# Side-chain edits in a minibinder against gluconokinase

The target is gluconokinase.

Target sequence: MGVAGSGKSTVAEALRDQLGLTMAEGDDFHPKANIEKMSHGIPLTDSDRRPWLEVINRWMLGRNALGESTVVSSSALKRSYRDILRKDVPVFFIHLVGTQELIQKRLSERKGHFMPPALLPSQFADLQPLEPDEPGIEVCVEGSSEDMVRRSIAAVKAHAEREESPTSEATAEQADKSLESSETK

Starting minibinder sequence: PLNENSPLNRFEFDRPGDPAVLTAIFDFVTGRYWLRRNDDEAVEVTFFQLKELMGPDANEFIDMLYG

Modelled complex:
Amino acid sequence: MGVAGSGKSTVAEALRDQLGLTMAEGDDFHPKANIEKMSHGIPLTDSDRRPWLEVINRWMLGRNALGESTVVSSSALKRSYRDILRKDVPVFFIHLVGTQELIQKRLSERKGHFMPPALLPSQFADLQPLEPDEPGIEVCVEGSSEDMVRRSIAAVKAHAEREESPTSEATAEQADKSLESSETK
Amino acid sequence: PLNENSPLNRFEFDRPGDPAVLTAIFDFVTGRYWLRRNDDEAVEVTFFQLKELMGPDANEFIDMLYG
């Protein structure tokens, strides 16, 4: 998860390639109604996003039922979106975190990329950081994309190890290992 | 013709086997999509034409616009 330009697809591709996860791009799941809005340049509302996020959630459920672990790229900026995505699915969020200044600088260093002045600030205004009761971790985007990727993979592996070893978390739930996160070892 | 004074989102991308620099453009005033080849005059295109041309790069472009 994270704002545009944070590196979501880069991290998702690395998790797919290095951990053997089944990857999807979240934007590939938009229903026809949303695609029609986009084709006319019409902004999406929270009401438009709900059925989109529900399709992603059902896709993850279906892959898990086949024994597959997944990785999905999605901005997931609001808590309510994340709650839809994780419904009945063990999801671990990797929030790719950077300041607006850092992300704007990285976007401007990408030759020929330009966001209008209000676009990135509006995403930061929408962003609700991960709350303590949400399963996830923040990964700083500072440094090279290779560093960000390494930190993200390390976080996934550490999370997977914690789910397999509930003794260090004696207060951990019934430790139902069949409900582990979407990442695997 | 594209209004260069509009609030524009511009996204440069490359295609395999094409030496040109391509720019996907979205005009927030008109809600229309444009394609520019190098520094040539931008040509109006559909959202679907851009999505096909951009391939994997379309996901970042869509995320910038529609999050």

All structures and binding effects described here are predicted by computation rather than measured in a laboratory.

## Met64Trp

Swapped into the starting design, which serves as the first reference, Met64Trp severely impairs predicted binding. The binder's Met64, in its second helix, rests against target Met115, whereas the variant has no reliable binding pose. A rigid indole may not fit where flexible methionine does.

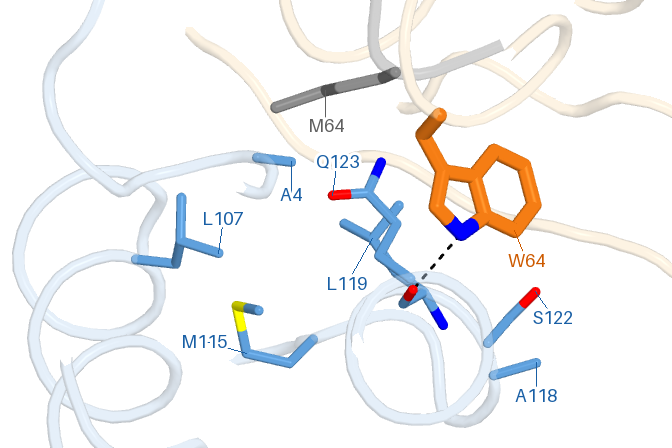
Met64Trp near target Leu107, Met115 and Gln123, with the old side chain gray, the new one orange and target residues blue. The close-ups each come from a single predicted structure, whose polar contacts are dashed; some don't hold up in repeat predictions, and the text doesn't count them.

## Glu12Arg and Glu52Asp

Together, Glu12Arg and Glu52Asp improve computed binding, and this variant becomes the reference. In the binder's first strand, Arg12 retains the glutamate's packing against target Lys111 and Gly112 and its backbone hydrogen bond with His113. Binder position 52, in the first helix, has no lasting target contact before or after. These contacts do not explain the gain.

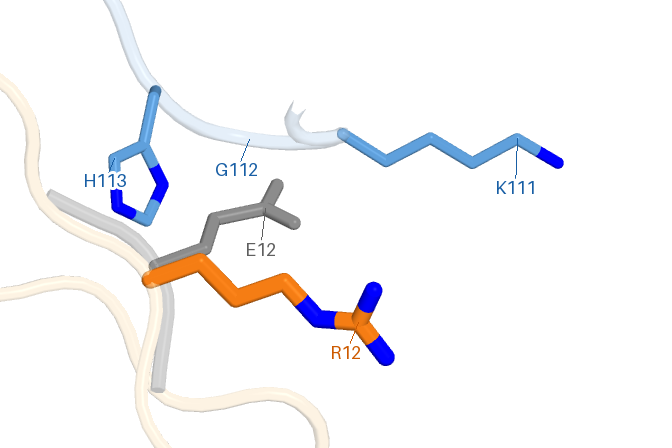
Glu12Arg beside target Lys111, Gly112 and His113.

## Tyr66Phe

Tyr66Phe is predicted to be highly unfavorable. In the binder's second helix, Tyr66 hydrogen-bonds to the backbone of target Met38, packs against Met38 and Leu44, and makes a backbone hydrogen bond with Arg49. The variant cannot be placed with confidence. Since phenylalanine lacks only the hydroxyl, the bond to Met38 is probably an important anchor.

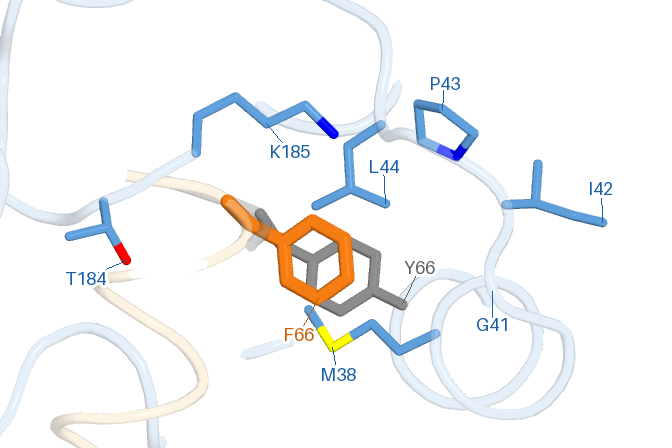
Tyr66Phe laid onto the earlier design's pose, near target Met38, Gly41 and Leu44.

## Asn59Arg and Leu65Phe

When Asn59Arg and Leu65Phe enter the second helix, predicted binding weakens sharply. Binder Asn59 lies against target Glu25, while Leu65 makes no persistent contact. Arginine might seem suited to an acidic neighbor, yet no dependable pose emerges. Either enlarged side chain could be responsible.

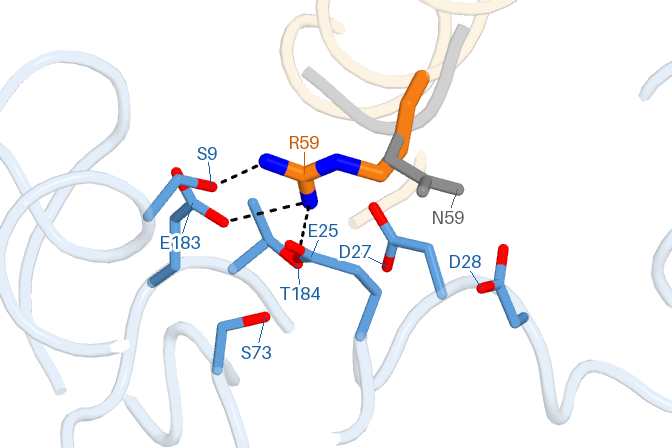
Asn59Arg near target Glu25, Asp27 and Asp28.

## Arg12Trp and Met64Asn

Swapped into the reference, Arg12Trp and Met64Asn greatly impair modelled binding. Binder Arg12 adjoins target residues Lys111 to His113, and Met64 now rests on target Ala4. The variant has no convincing pose. Short, polar asparagine may be a poor substitute for methionine's nonpolar reach, although the bulky tryptophan could equally be at fault.

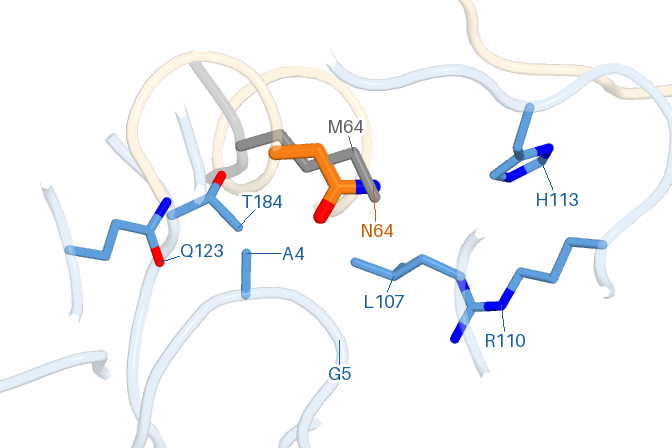
Met64Asn laid onto the earlier design's pose, near target Ala4, Leu107 and Gln123.

## Arg32Lys and Asn59His

The computed outcome of Arg32Lys with Asn59His is positive, and both carry forward in the reference. Binder position 32, in the third strand, has no stable target contact with either residue. His59 keeps the asparagine's packing on target Glu25 and also reaches Asp27, with which it packs and forms a hydrogen bond. A like-charge approach between binder Asp63 and target Asp27 disappears. Better accommodation of this acidic patch is a plausible explanation, though neither edit is tested alone.

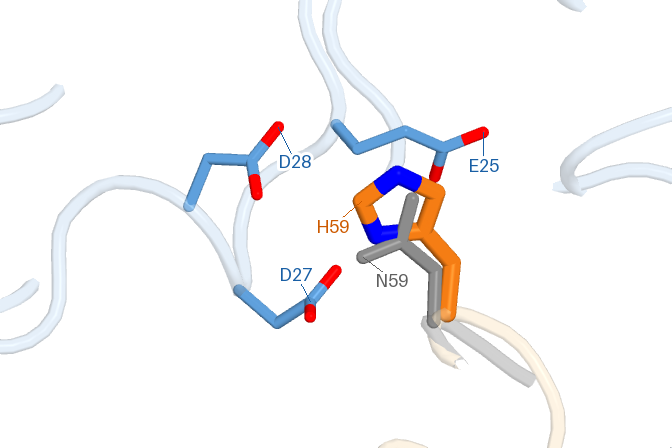
Asn59His beside target Glu25, Asp27 and Asp28.

## Leu8Trp and Arg12His

Leu8Trp with Arg12His is unfavorable for predicted binding. In the first strand, binder Leu8 only grazes target Phe114 to Pro116, whereas Trp8 packs on Pro117. Binder His12 stays against target Gly112 and His113 but gives up the Lys111 contact and the backbone hydrogen bond. Binder Arg10 also loses its backbone pairing with target Phe114, suggesting that the strand is less securely attached.

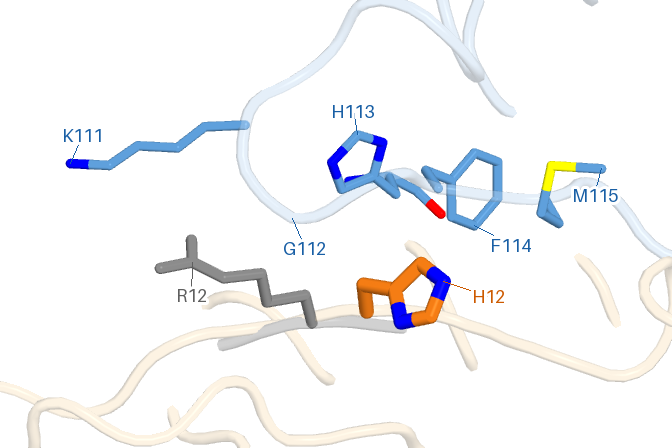
Arg12His beside the target loop from Lys111 to Met115.

## Phe48Glu and His59Ser

When Phe48Glu and His59Ser are introduced, modelled binding weakens. In the first helix, binder Phe48 covers target Ile35 and Ser39, while Glu48 offers only a hydrogen bond to Ser39. Binder Ser59 hydrogen-bonds to both target Glu25 and Asp27 but no longer packs on Asp27. Some packing appears elsewhere, although binder Arg12 and Gly67 lose backbone hydrogen bonds and Tyr66 leaves target Leu44. The new polar contacts apparently fail to offset these losses.

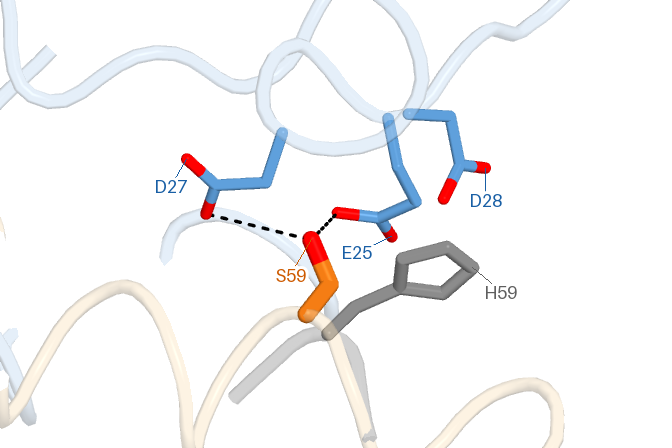
His59Ser beside target Glu25, Asp27 and Asp28.

## Arg10Tyr

Swapped into the reference, Arg10Tyr leaves predicted binding essentially unchanged and is not retained. Both residues pack against target Phe114 and join the binder's first strand to it through a backbone-to-backbone hydrogen bond. Reliance on main-chain atoms may explain why such different side chains are tolerated.

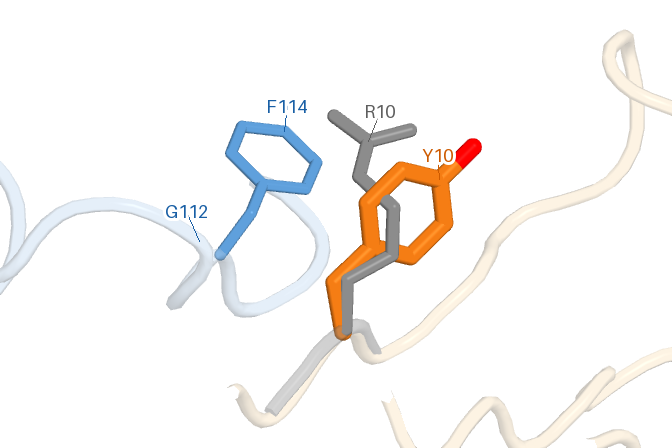
Arg10Tyr near target Gly112 and Phe114.

## Asn9Tyr and Glu60Lys

The computed outcome of Asn9Tyr with Glu60Lys is strongly negative. In the reference, binder Asn9 in the first strand touches target Pro116, and Glu60 in the second helix forms a salt bridge with target Arg110. The variant yields no trustworthy pose. Charge reversal could turn that attraction into repulsion, but crowding by tyrosine may also contribute.

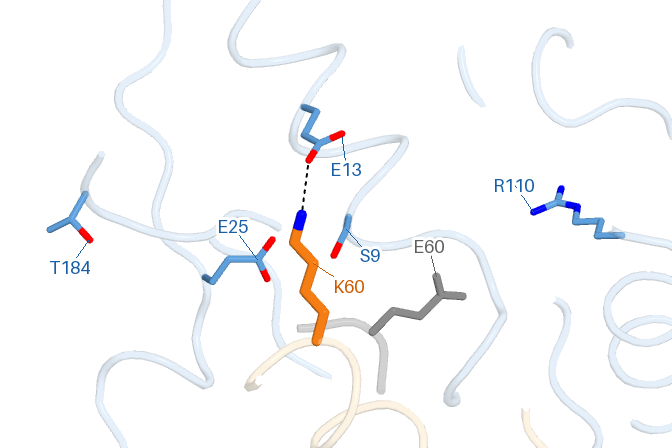
Glu60Lys near target Glu13, Glu25 and Arg110.

## Tyr66Phe in the His59 background

Tyr66Phe is again highly unfavorable in the prediction, this time with contacts that can be examined. Binder Phe66 packs on target Met38 and Gly41 and keeps the backbone bond with Arg49, but loses the hydrogen bond to Met38 and the Leu44 contact. Binder Ile62 also leaves target Met38, and Arg12 loses its bond with target His113. The hydroxyl thus seems to help position more than its own ring.

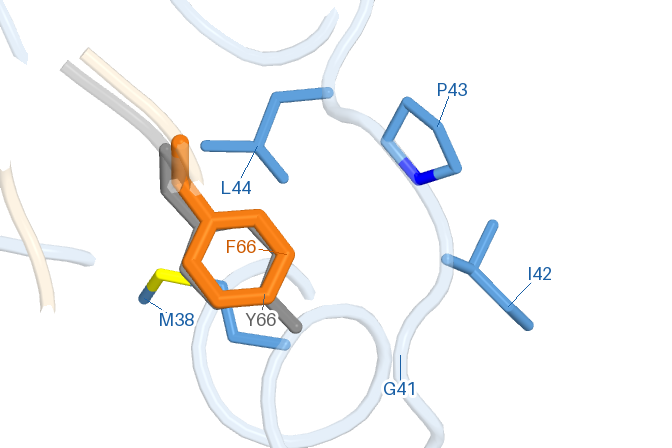
Tyr66Phe beside target Met38, Gly41 and Leu44.

## Asn9Leu

When Asn9Leu is introduced, predicted binding improves, and the variant becomes the reference. Binder Asn9 touches target Pro116, whereas Leu9 packs against Met115, a suitably nonpolar partner. Binder Glu60 moves its salt bridge from target Arg110 to Lys111 and gains a hydrogen bond to His113. Binder Met64 adds packing on target Leu107, while Arg12 leaves target Gly112. The benefit probably combines local hydrophobic contact with this wider adjustment.

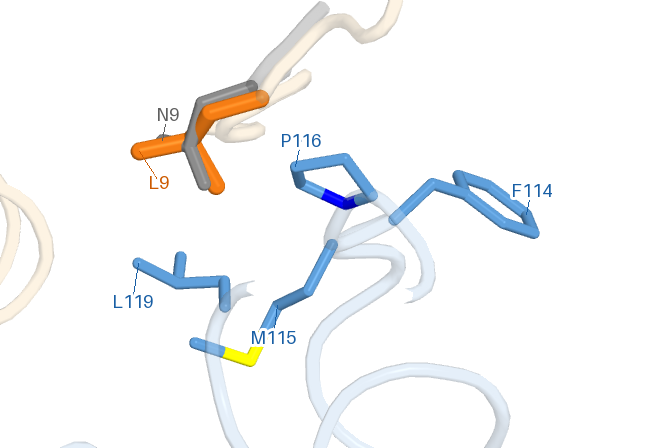
Asn9Leu beside target Phe114, Met115, Pro116 and Leu119.

## Phe48Gln and Ile62Phe

Swapped into the reference, Phe48Gln and Ile62Phe impair modelled binding. Binder Gln48 abandons the phenylalanine's contacts with target Ile35 and Ser39. In the second helix, binder Ile62 packs on target Asp27 and Met38, but the larger Phe62 merely brushes Asp27. Binder Glu60 loses both its polar contacts, and Arg12 loses its backbone bond while approaching the like-charged target Lys111. Reduced packing at either edited position could underlie the decline.

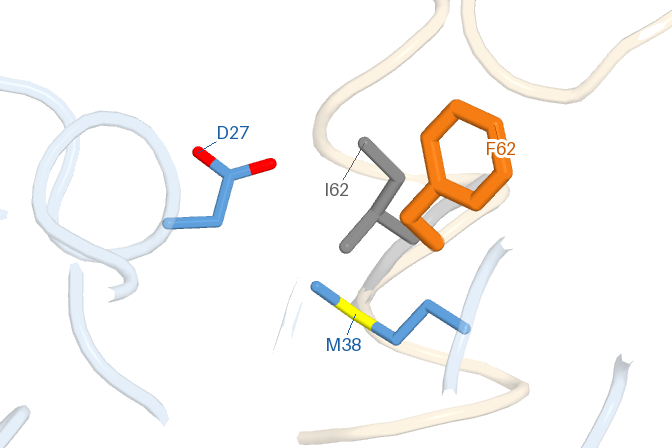
Ile62Phe near target Asp27 and Met38.

## Leu8Tyr and Gly31Pro

The computed outcome of Leu8Tyr with Gly31Pro is negative. Like the leucine before it, binder Tyr8 scarcely meets the target. In the third strand, binder Pro31 packs on target Gly41, which glycine only skims. However, binder Glu60 returns to target Arg110 from Lys111 and His113, and Met64 leaves target Leu107. Proline's restricted backbone may strain the strand, though its effect cannot be separated from tyrosine's.

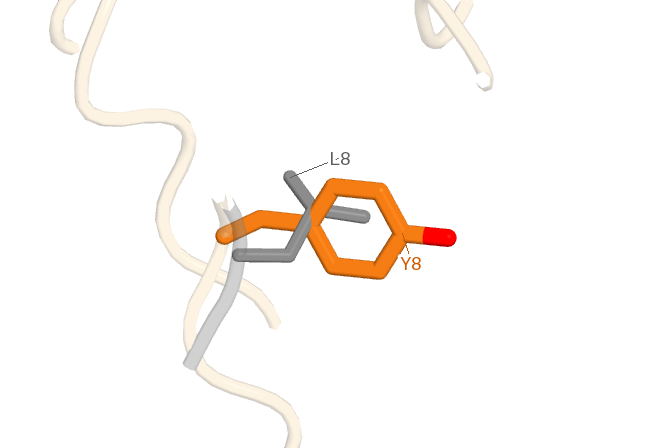
Leu8Tyr, with no target residue close enough to be drawn.

## Leu9Ile

Leu9Ile is predicted to be unfavorable. Binder Ile9 packs on target Pro116 and Leu119 in place of Met115. Although binder Arg12 gains some packing, Glu60, Met64 and Gly67 lose hydrogen bonds with target His113, Gln123 and Arg49, respectively. Because the two isomers are similarly hydrophobic, shape is the likely distinction, with isoleucine branching closer to the backbone.

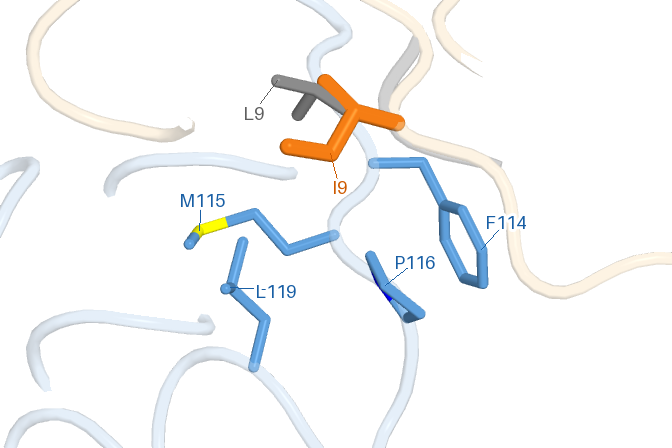
Leu9Ile beside target Phe114, Met115, Pro116 and Leu119.

## Phe47Leu

When Phe47Leu is introduced, predicted binding weakens. In the first helix, binder Leu47 preserves the packing on target Met38 and Ser39, but its neighbor Phe48 detaches from target Ile35 and Ser39. Binder Arg12 also loses its backbone bond and nears the positive charge of target Lys111. The larger ring may help seat this helix against the target.

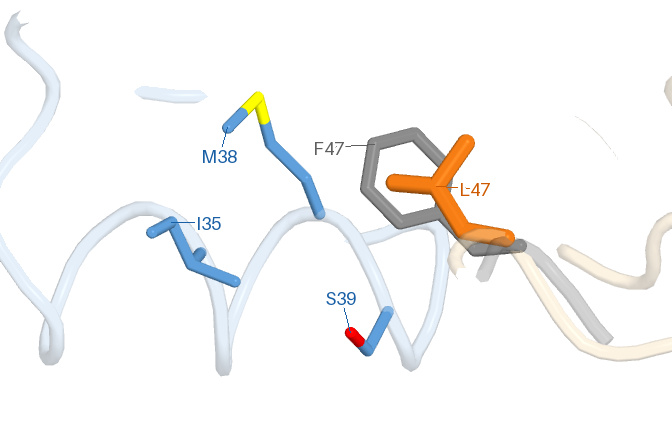
Phe47Leu beside target Ile35, Met38 and Ser39.

## The resulting design and the target's preferences

The best design carries Asn9Leu, Glu12Arg, Arg32Lys, Glu52Asp and Asn59His. It is predicted to bind far better than the starting design, with a confidently modelled interface.

Final sequence: PLNENSPLLRFRFDRPGDPAVLTAIFDFVTGKYWLRRNDDEAVEVTFFQLKDLMGPDAHEFIDMLYG

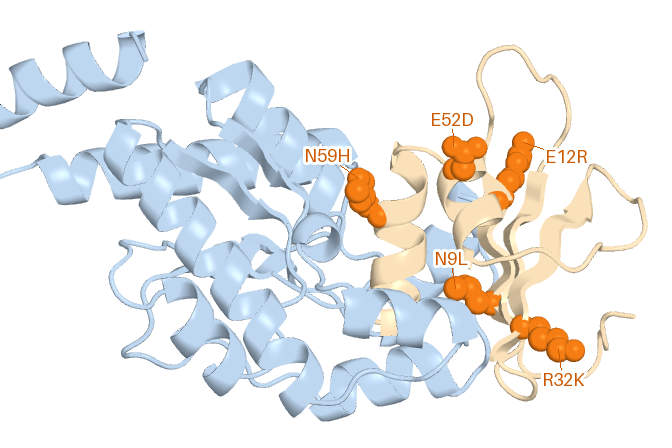
The final complex, with the target pale blue, the binder pale orange and side chains that differ from the start as orange spheres.

Along the target loop from Gly112 to Pro116, the predictions favor a binder strand held by backbone hydrogen bonds at positions 10 and 12, with Phe11 and Phe28 supplying aromatic packing. Position 9 does best with leucine against target Met115, while position 10 accepts arginine or tyrosine.

Around target Ile35, Met38 and Ser39, they favor binder Phe47, Phe48, Ile62 and especially Tyr66, which, like Tyr33, hydrogen-bonds to the Met38 backbone. The favored second helix also presents histidine at 59 to target Glu25 and Asp27, acidic residues at 60 and 63 to target Lys111 and Lys8, and flexible methionine at 64.

The predictions argue most directly against removing the Tyr66 hydroxyl, placing tryptophan at 64, or using isoleucine at 9 or leucine at 47. Aromatic residues at 8 or 62, polar residues at 48 or 64, and a positive charge at 60 also appear best avoided, although that evidence comes only from paired edits.